The target was an apolipoprotein A1/A4/E domain protein from Rhodobacterales.

Target sequence: MTTFSEFVQKAKDDYTRVEDELKSFEQKVKDAGDATDKWTQEQVTKLQSDLQEAKDKVTDLADRIQKEGEDAVTDAHDQAKNHWEALHAAVAAYRDHLDKSVA

Starting nanobody, numbered sequentially along the chain: QVQLVESGGGSVQAGGSLRLSCAASGSLSSGYIMGWYRQAPGKQRELVAAITSGGTPFYADFVKGRFTISRDNAKNTVYLQMNSLKPEDTAVYYCKAWTPSIFYDSDDYDYWGQGTQVTVSS

Modelled complex:
Amino acid sequence: MTTFSEFVQKAKDDYTRVEDELKSFEQKVKDAGDATDKWTQEQVTKLQSDLQEAKDKVTDLADRIQKEGEDAVTDAHDQAKNHWEALHAAVAAYRDHLDKSVA
Amino acid sequence: QVQLVESGGGSVQAGGSLRLSCAASGSLSSGYIMGWYRQAPGKQRELVAAITSGGTPFYADFVKGRFTISRDNAKNTVYLQMNSLKPEDTAVYYCKAWTPSIFYDSDDYDYWGQGTQVTVSS
């Protein structure tokens, strides 16, 4: 059975991509300085915190699979998936916002 | 195969309200995010609001509490209640259903509706 292991691996690969994109967003905001509003400046930090929460949930899922088996982790898997969905929606909205504000 | 059908667009005066609906026909897998994008003439398409399969909403900053997204999973339908409309909200509104890439399998794709026009007069 590799399905949960496949989910964990894909999430870890996607985290790196999202993390690099958020660092790029942060740099664009720093370069624009006072040309960006307060929400734009604060939102990139919030997204970075949301990404860290997503990483923590997947780490917890991986640990629980190892310790408790796959049958015990359905709720943790659902929570990690829902959090990742919310993060993806938020990142897409912020990308669109930045493209209009500083691109 | 999924088709998204929007309804509820139209013309209103500034300060007015509209409610958009988007019904998915066919089988929509669990895990799809549903949401609304908009595109004004000469501008890029932008996300307005999204809602996860678990019911967690997200809103773009320009919404500022004026819009509410909801979904009825039994009807495979997402709604956007738009209040306190402004002329700058004038755009074609598109329904979208999608999943993050880590949940894709070979049969899952992004789906778009054809769009519904919203016009807000000053």
């Amino acid at each position: 059975m590799t399905t949960f292991s496949e989910f964990v691996q894909k999430a870890k690969d996607d985290y790196t991509r999202v993390e690099d994109e958020l660092k790029s967003f942060e740099q664009k905001v720093k370069d624009a300085g006072d040309a960006t509003d307060k929400w734009t400046q604060e939102q990139v930090t919030k997204l970075q915190s949301d990404l860290q929460e997503a990483k923590d949930k997947v780490t917890d899922l991986a640990d629980r699979i190892q310790k408790e088996g796959e049958d015990a982790v359905t709720d943790a898997h659902d929570q990690a998936k829902n959090h990742w969905e919310a993060l993806h929606a938020a990142v897409a909205a912020y990308r669109d916002h930045l493209d209009k504000s500083v691109a | 195969q999924v088709q998204l059908v929007e309804s509820g667009g139209g013309s209103v005066q500034a300060g007015g309200s509209l409610r958009l609906s988007c019904a998915a026909s066919g089988s929509l897998s669990s895990g799809y995010i549903m949401g609304w994008y908009r595109q004004a003439p000469g501008k890029q398409r932008e996300l307005v609001a999204a809602i996860t399969s678990g019911g967690t909403p997200f809103y773009a900053d320009f919404v500022k509490g004026r819009f509410t997204i909801s979904r009825d999973n039994a009807k495979n339908t997402v709604y956007l209640q738009m209040n306190s409309l402004k002329p700058e909200d004038t755009a074609v509104y598109y329904c979208k259903a999608w999943t993050p890439s880590i949940f894709y399998d070979s049969d899952d794709y992004d789906y778009w509706g054809q769009g519904t026009q919203v016009t807000v007069s000053s």

All structures and effects described here were computed, and none was measured experimentally.

In round 1, the variant carrying F58T and S106D was annotated as affinity-enhancing in the prediction. The binder's Phe58, in CDR2, had rested against the target's Ala89, Ala90 and Ala93, and the smaller Thr58 kept Ala89 and Ala90. Position 106, in CDR3, made no lasting contact as serine or aspartate. A compact side chain may suit this flat alanine surface, but the gain could not be assigned to either mutation. The variant became the current lead.

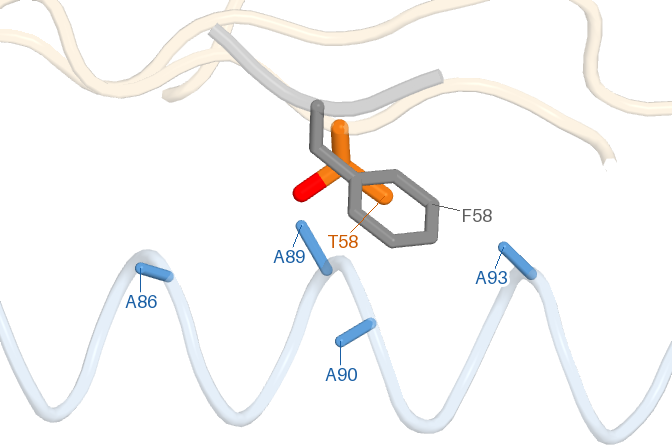
F58T beside target Ala86, Ala89, Ala90 and Ala93, with the old side chain gray, the new one orange and target residues blue. Throughout, dashed lines are the polar contacts of just the one model drawn; only those that persist from model to model count as bonds in the text.

With S30Y, G54T and P100A in round 2, predicted association deteriorated sharply, and no reliable pose emerged. In the current lead, Ser30 grazed the target's Lys81, the Gly54 backbone hydrogen-bonded to Asn82, and Pro100 lay against Glu85 and His88. Threonine may have strained the CDR2 turn, or alanine loosened CDR3.

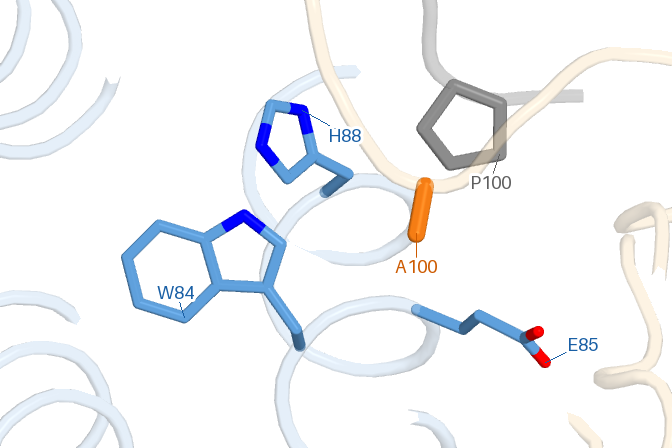
P100A with target Trp84, Glu85 and His88.

In round 3, S30W, I33N and Y104W likely disfavored complex formation strongly, and the model could not place the binder with confidence. Ile33, in CDR1, had leaned on the target's Glu85, while Ser30 only brushed Lys81 and Tyr104 had no consistent partner. Asparagine removed a nonpolar surface, a possible cost that could not be separated from that of the bulky tryptophans.

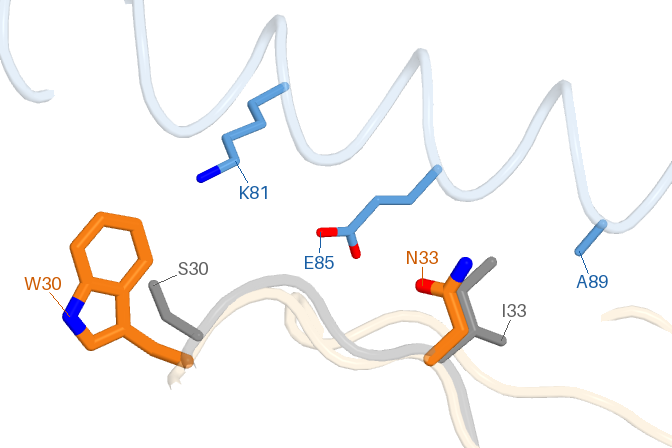
S30W and I33N overlaid on the earlier pose, with target Lys81, Glu85 and Ala89.

The round 4 variant, S30A with T52Q and F103E, was predicted to be strongly affinity-lowering, and its pose was uncertain. Beyond Ser30's faint contact, it disturbed Thr52, which had hydrogen-bonded to the target's Asn82 and touched Glu85 and Ala86, and Phe103, which had nestled among Phe7, Lys81, Trp84 and Glu85. Glutamine may have been too long for the first site, and a carboxylate ill suited to the aromatic second one.

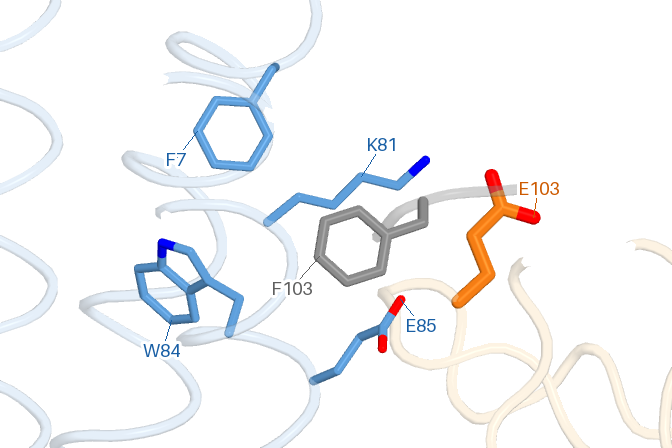
F103E overlaid on the earlier pose, with target Phe7, Lys81, Trp84 and Glu85.

With A50Y alone in round 5, modelled association worsened greatly, leaving no dependable pose. The binder's Ala50, in CDR2, had just reached the target's Ala89. There was probably no room for a tyrosine ring between the nanobody and this helix.

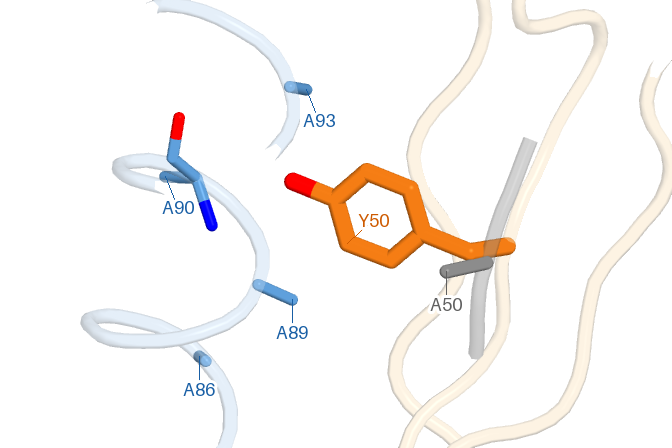
A50Y with target Ala86, Ala89, Ala90 and Ala93.

In round 6, G54D and D105T were predicted to disfavor complex formation, though less severely, and the pose was again unresolved. Gly54 had bonded through its backbone to the target's Asn82, whereas Asp105 had no stable contact. As in round 2, a side chain at 54 may have hindered a turn that suits glycine.

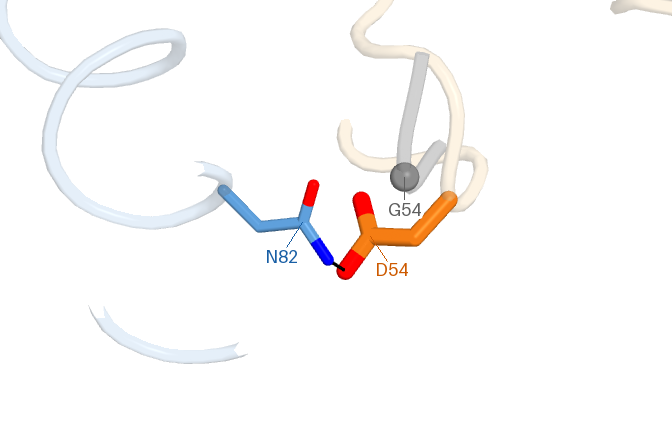
G54D with target Asn82.

In round 7, variant S101D was annotated as enhancing predicted affinity. Neither serine nor aspartate at this CDR3 position touched the target consistently, so the contacts did not explain the gain. Longer-range attraction to the target's Lys10 or Arg17 was one possibility. S101D joined the current lead.

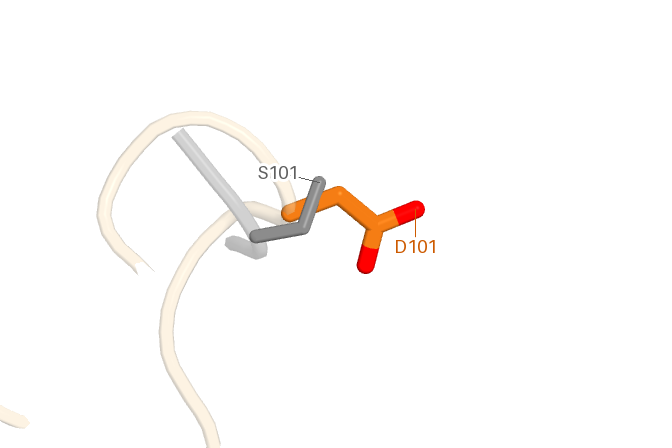
S101D, with no target residue near enough to draw.

With G54L, T58S and F103Y in round 8, predicted association fell steeply, and no trustworthy pose was found. In the updated lead, Gly54 skimmed the target's Asn82 and Glu85, Thr58 covered Ala89 and Ala90, and Phe103 met Phe7 and Trp84. The variant added bulk to the turn, removed a methyl group from the alanine surface and brought a hydroxyl to the aromatic patch, any of which might have hurt.

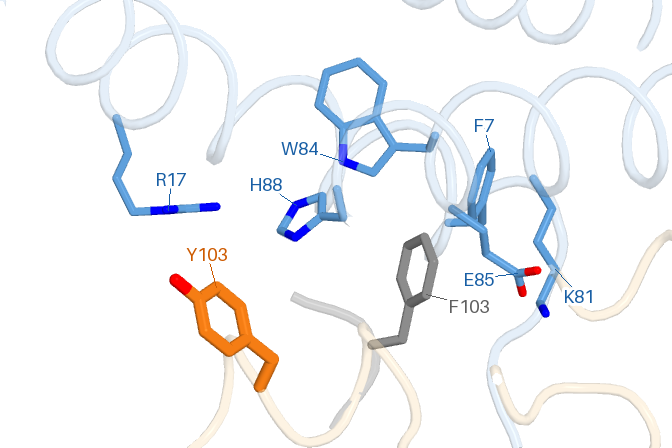
F103Y overlaid on the earlier pose, with target Phe7, Arg17, Lys81, Trp84, Glu85 and His88.

In round 9, I33K, P100S and I102Q likely disfavored complex formation heavily, and the modelled placement was unreliable. Ile33 had contacted the target's Glu85, Pro100 both Glu85 and His88, and Ile102 Lys10, Asp14 and Trp84. All these nonpolar side chains became polar, and any attraction between Lys33 and Glu85 apparently did not compensate.

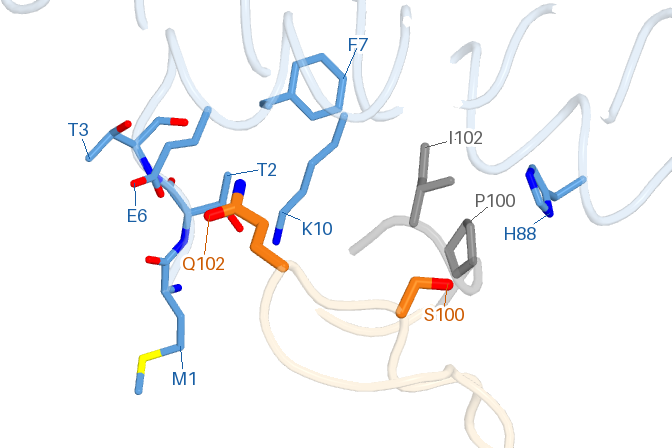
I102Q and P100S overlaid on the earlier pose, with target Met1, Thr2, Thr3, Glu6, Phe7, Lys10 and His88.

Variant T99P, in round 10, was computed to be strongly affinity-lowering and gave no credible pose. The binder's Thr99 had no persistent target contact, so the damage was presumably indirect. Proline removes a backbone NH and restricts rotation, which may have reshaped CDR3.

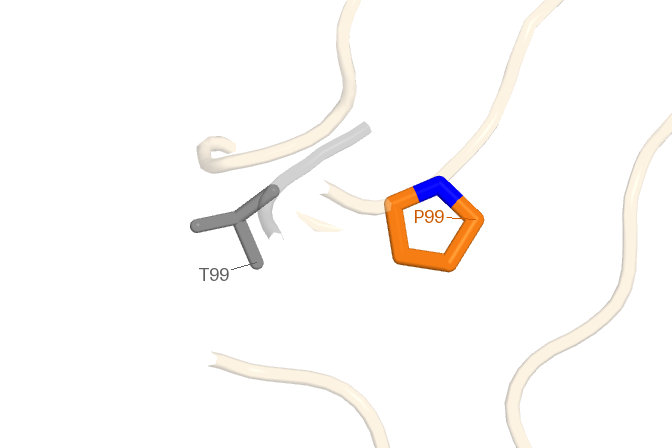
T99P, with no target residue close enough to show.

With T58P and P100G in round 11, predicted association deteriorated markedly, and the binder found no settled position. Thr58 had lain on the target's Ala89 and Ala90, and Pro100 on Glu85 and His88. Proline may have disrupted the strand at 58, while glycine at 100 gave up both rigidity and side-chain contact.

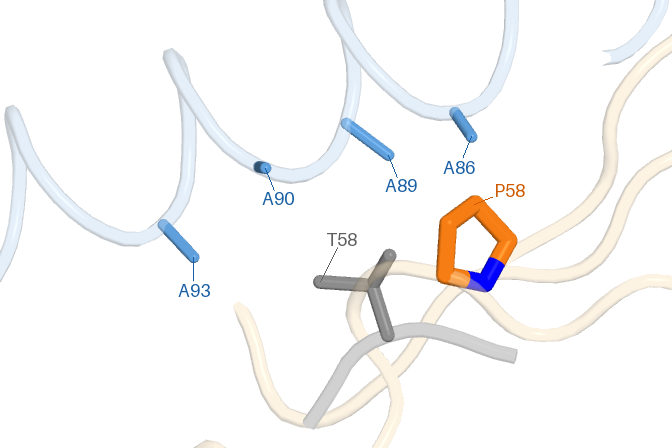
T58P overlaid on the earlier pose, with target Ala86, Ala89, Ala90 and Ala93.

In round 12, T58P, P100Y and D105E were expected to disfavor complex formation greatly, again without a reliable pose. The same contacts were at stake, since Asp105 had no regular partner. The repeated proline was a suspect, although tyrosine might also have crowded the target's Glu85 and His88.

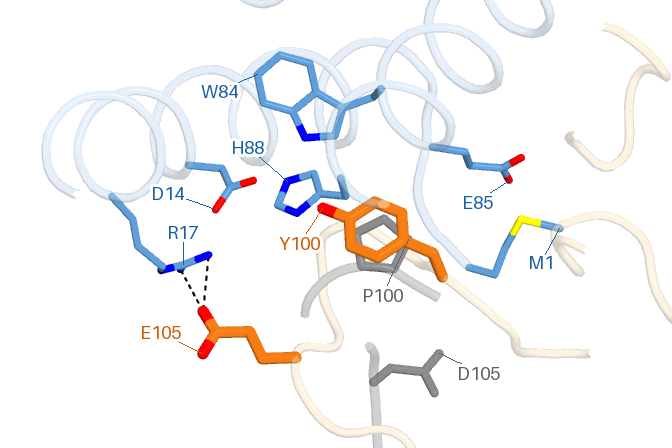
P100Y and D105E with target Met1, Asp14, Arg17, Trp84, Glu85 and His88.

The round 13 variant, T58F with Y104G and D105S, was annotated as sharply lowering predicted affinity, and its placement was doubtful. Phenylalanine had been accommodated on the target's alanines in the starting design, which cast some suspicion on the CDR3 mutations. Tyr104 had only grazed Lys10 and Asp105 had no firm contact, so their role may have been to shape the loop.

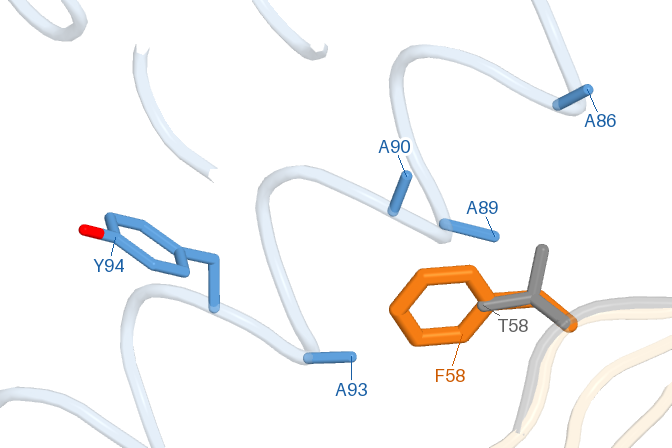
T58F overlaid on the earlier pose, with target Ala86, Ala89, Ala90, Ala93 and Tyr94.

With P100I and F103M in round 14, predicted association seemed to hold. Ile100 kept proline's contacts with the target's Glu85 and His88 and added Trp84. Met103 retained Phe7 and exchanged Trp84 for Lys81 and Glu85. In this pairing, neither ring was essential, perhaps because both replacements remained nonpolar. The current lead was kept.

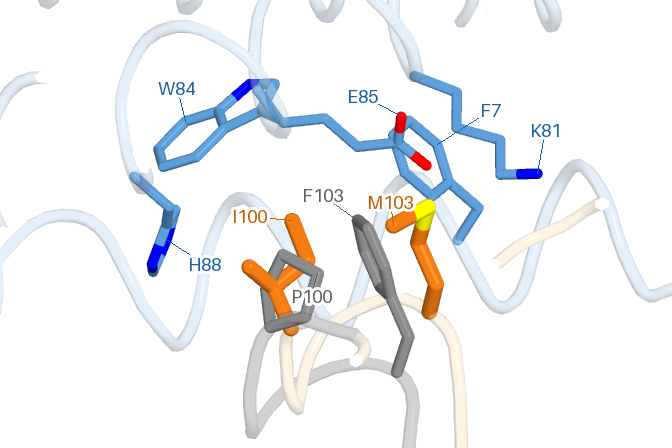
F103M and P100I with target Phe7, Lys81, Trp84, Glu85 and His88.

In round 15, I33K, T58V and I102H likely disfavored complex formation to a large degree, and no convincing pose was modelled. Valine resembles the threonine it replaced over the target's Ala89 and Ala90. As in round 9, the likelier cost was losing Ile33 against Glu85 and Ile102 against Lys10, Asp14 and Trp84.

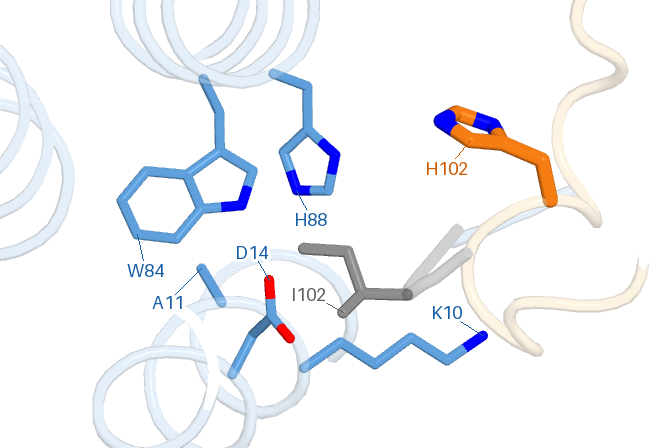
I102H overlaid on the earlier pose, with target Lys10, Ala11, Asp14, Trp84 and His88.

In round 16, the CDR1 variant S29F, Y32N and I33L was predicted to be strongly affinity-enhancing. Leu33 kept the contact with the target's Glu85 and also reached Ala89. Asn32 brushed Glu85, where tyrosine had made no steady contact, and position 29 still had no regular partner. CDR3 contacts shifted too: Trp98 now lay against His88 and hydrogen-bonded to it, and Asp101 formed a salt bridge with Lys10, while Pro100 lost His88 and Ile102 lost Asp14. The mutations may have reseated the loops together, and none could be credited alone. The variant became the current lead.

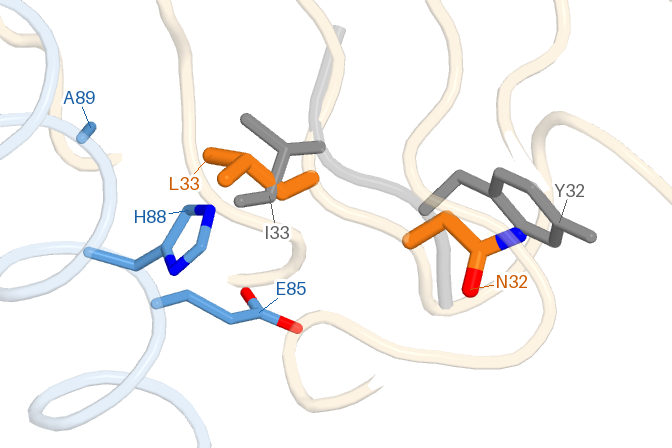
I33L and Y32N with target Glu85, His88 and Ala89.

This was the best design overall, carrying S29F, Y32N, I33L, F58T, S101D and S106D. Its predicted binding was far better than the starting design's, and its modelled interface was confident.

Final sequence: QVQLVESGGGSVQAGGSLRLSCAASGSLFSGNLMGWYRQAPGKQRELVAAITSGGTPTYADFVKGRFTISRDNAKNTVYLQMNSLKPEDTAVYYCKAWTPDIFYDDDDYDYWGQGTQVTVSS

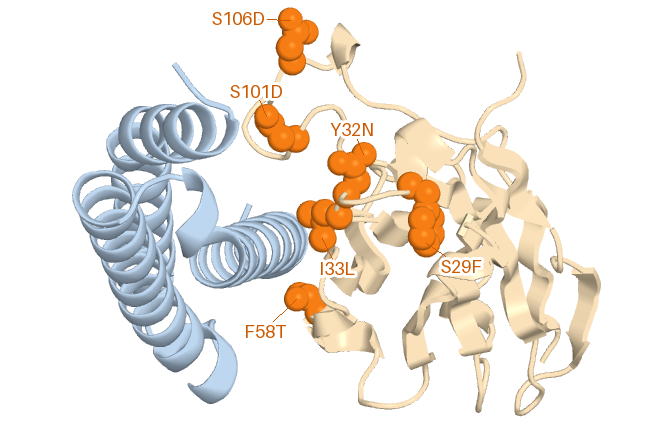
The final complex, with the target pale blue, the binder pale orange and the side chains that differ from the start as orange spheres.

The predictions favored a binder that followed the target helix from Lys81 to Lys100. Its alanines suited modest side chains, with the binder's Leu33 and Thr58 over Ala89 and framework Leu47 over Ala92 and Ala93. Small CDR2 residues supplied hydrogen bonds, Thr52, Gly54 and Thr56 to the target's Asn82 and Ser53 to Glu85. In CDR3, Trp98 met His88, while nonpolar Ile102 and Phe103 covered the surface around Trp84 and Phe7. Acidic binder residues paired with the surrounding positive charges, Glu46 with Lys100, Asp101 with Lys10 and Asp105 with Arg17, although Asp105 also sat near the like-charged Asp14.

The clearest predicted liabilities were tyrosine at binder position 50 and proline at 99, each tested alone. Combined mutations argued more tentatively against replacing Gly54, placing proline at 58, or introducing polar side chains at 33, 100, 102 and 103.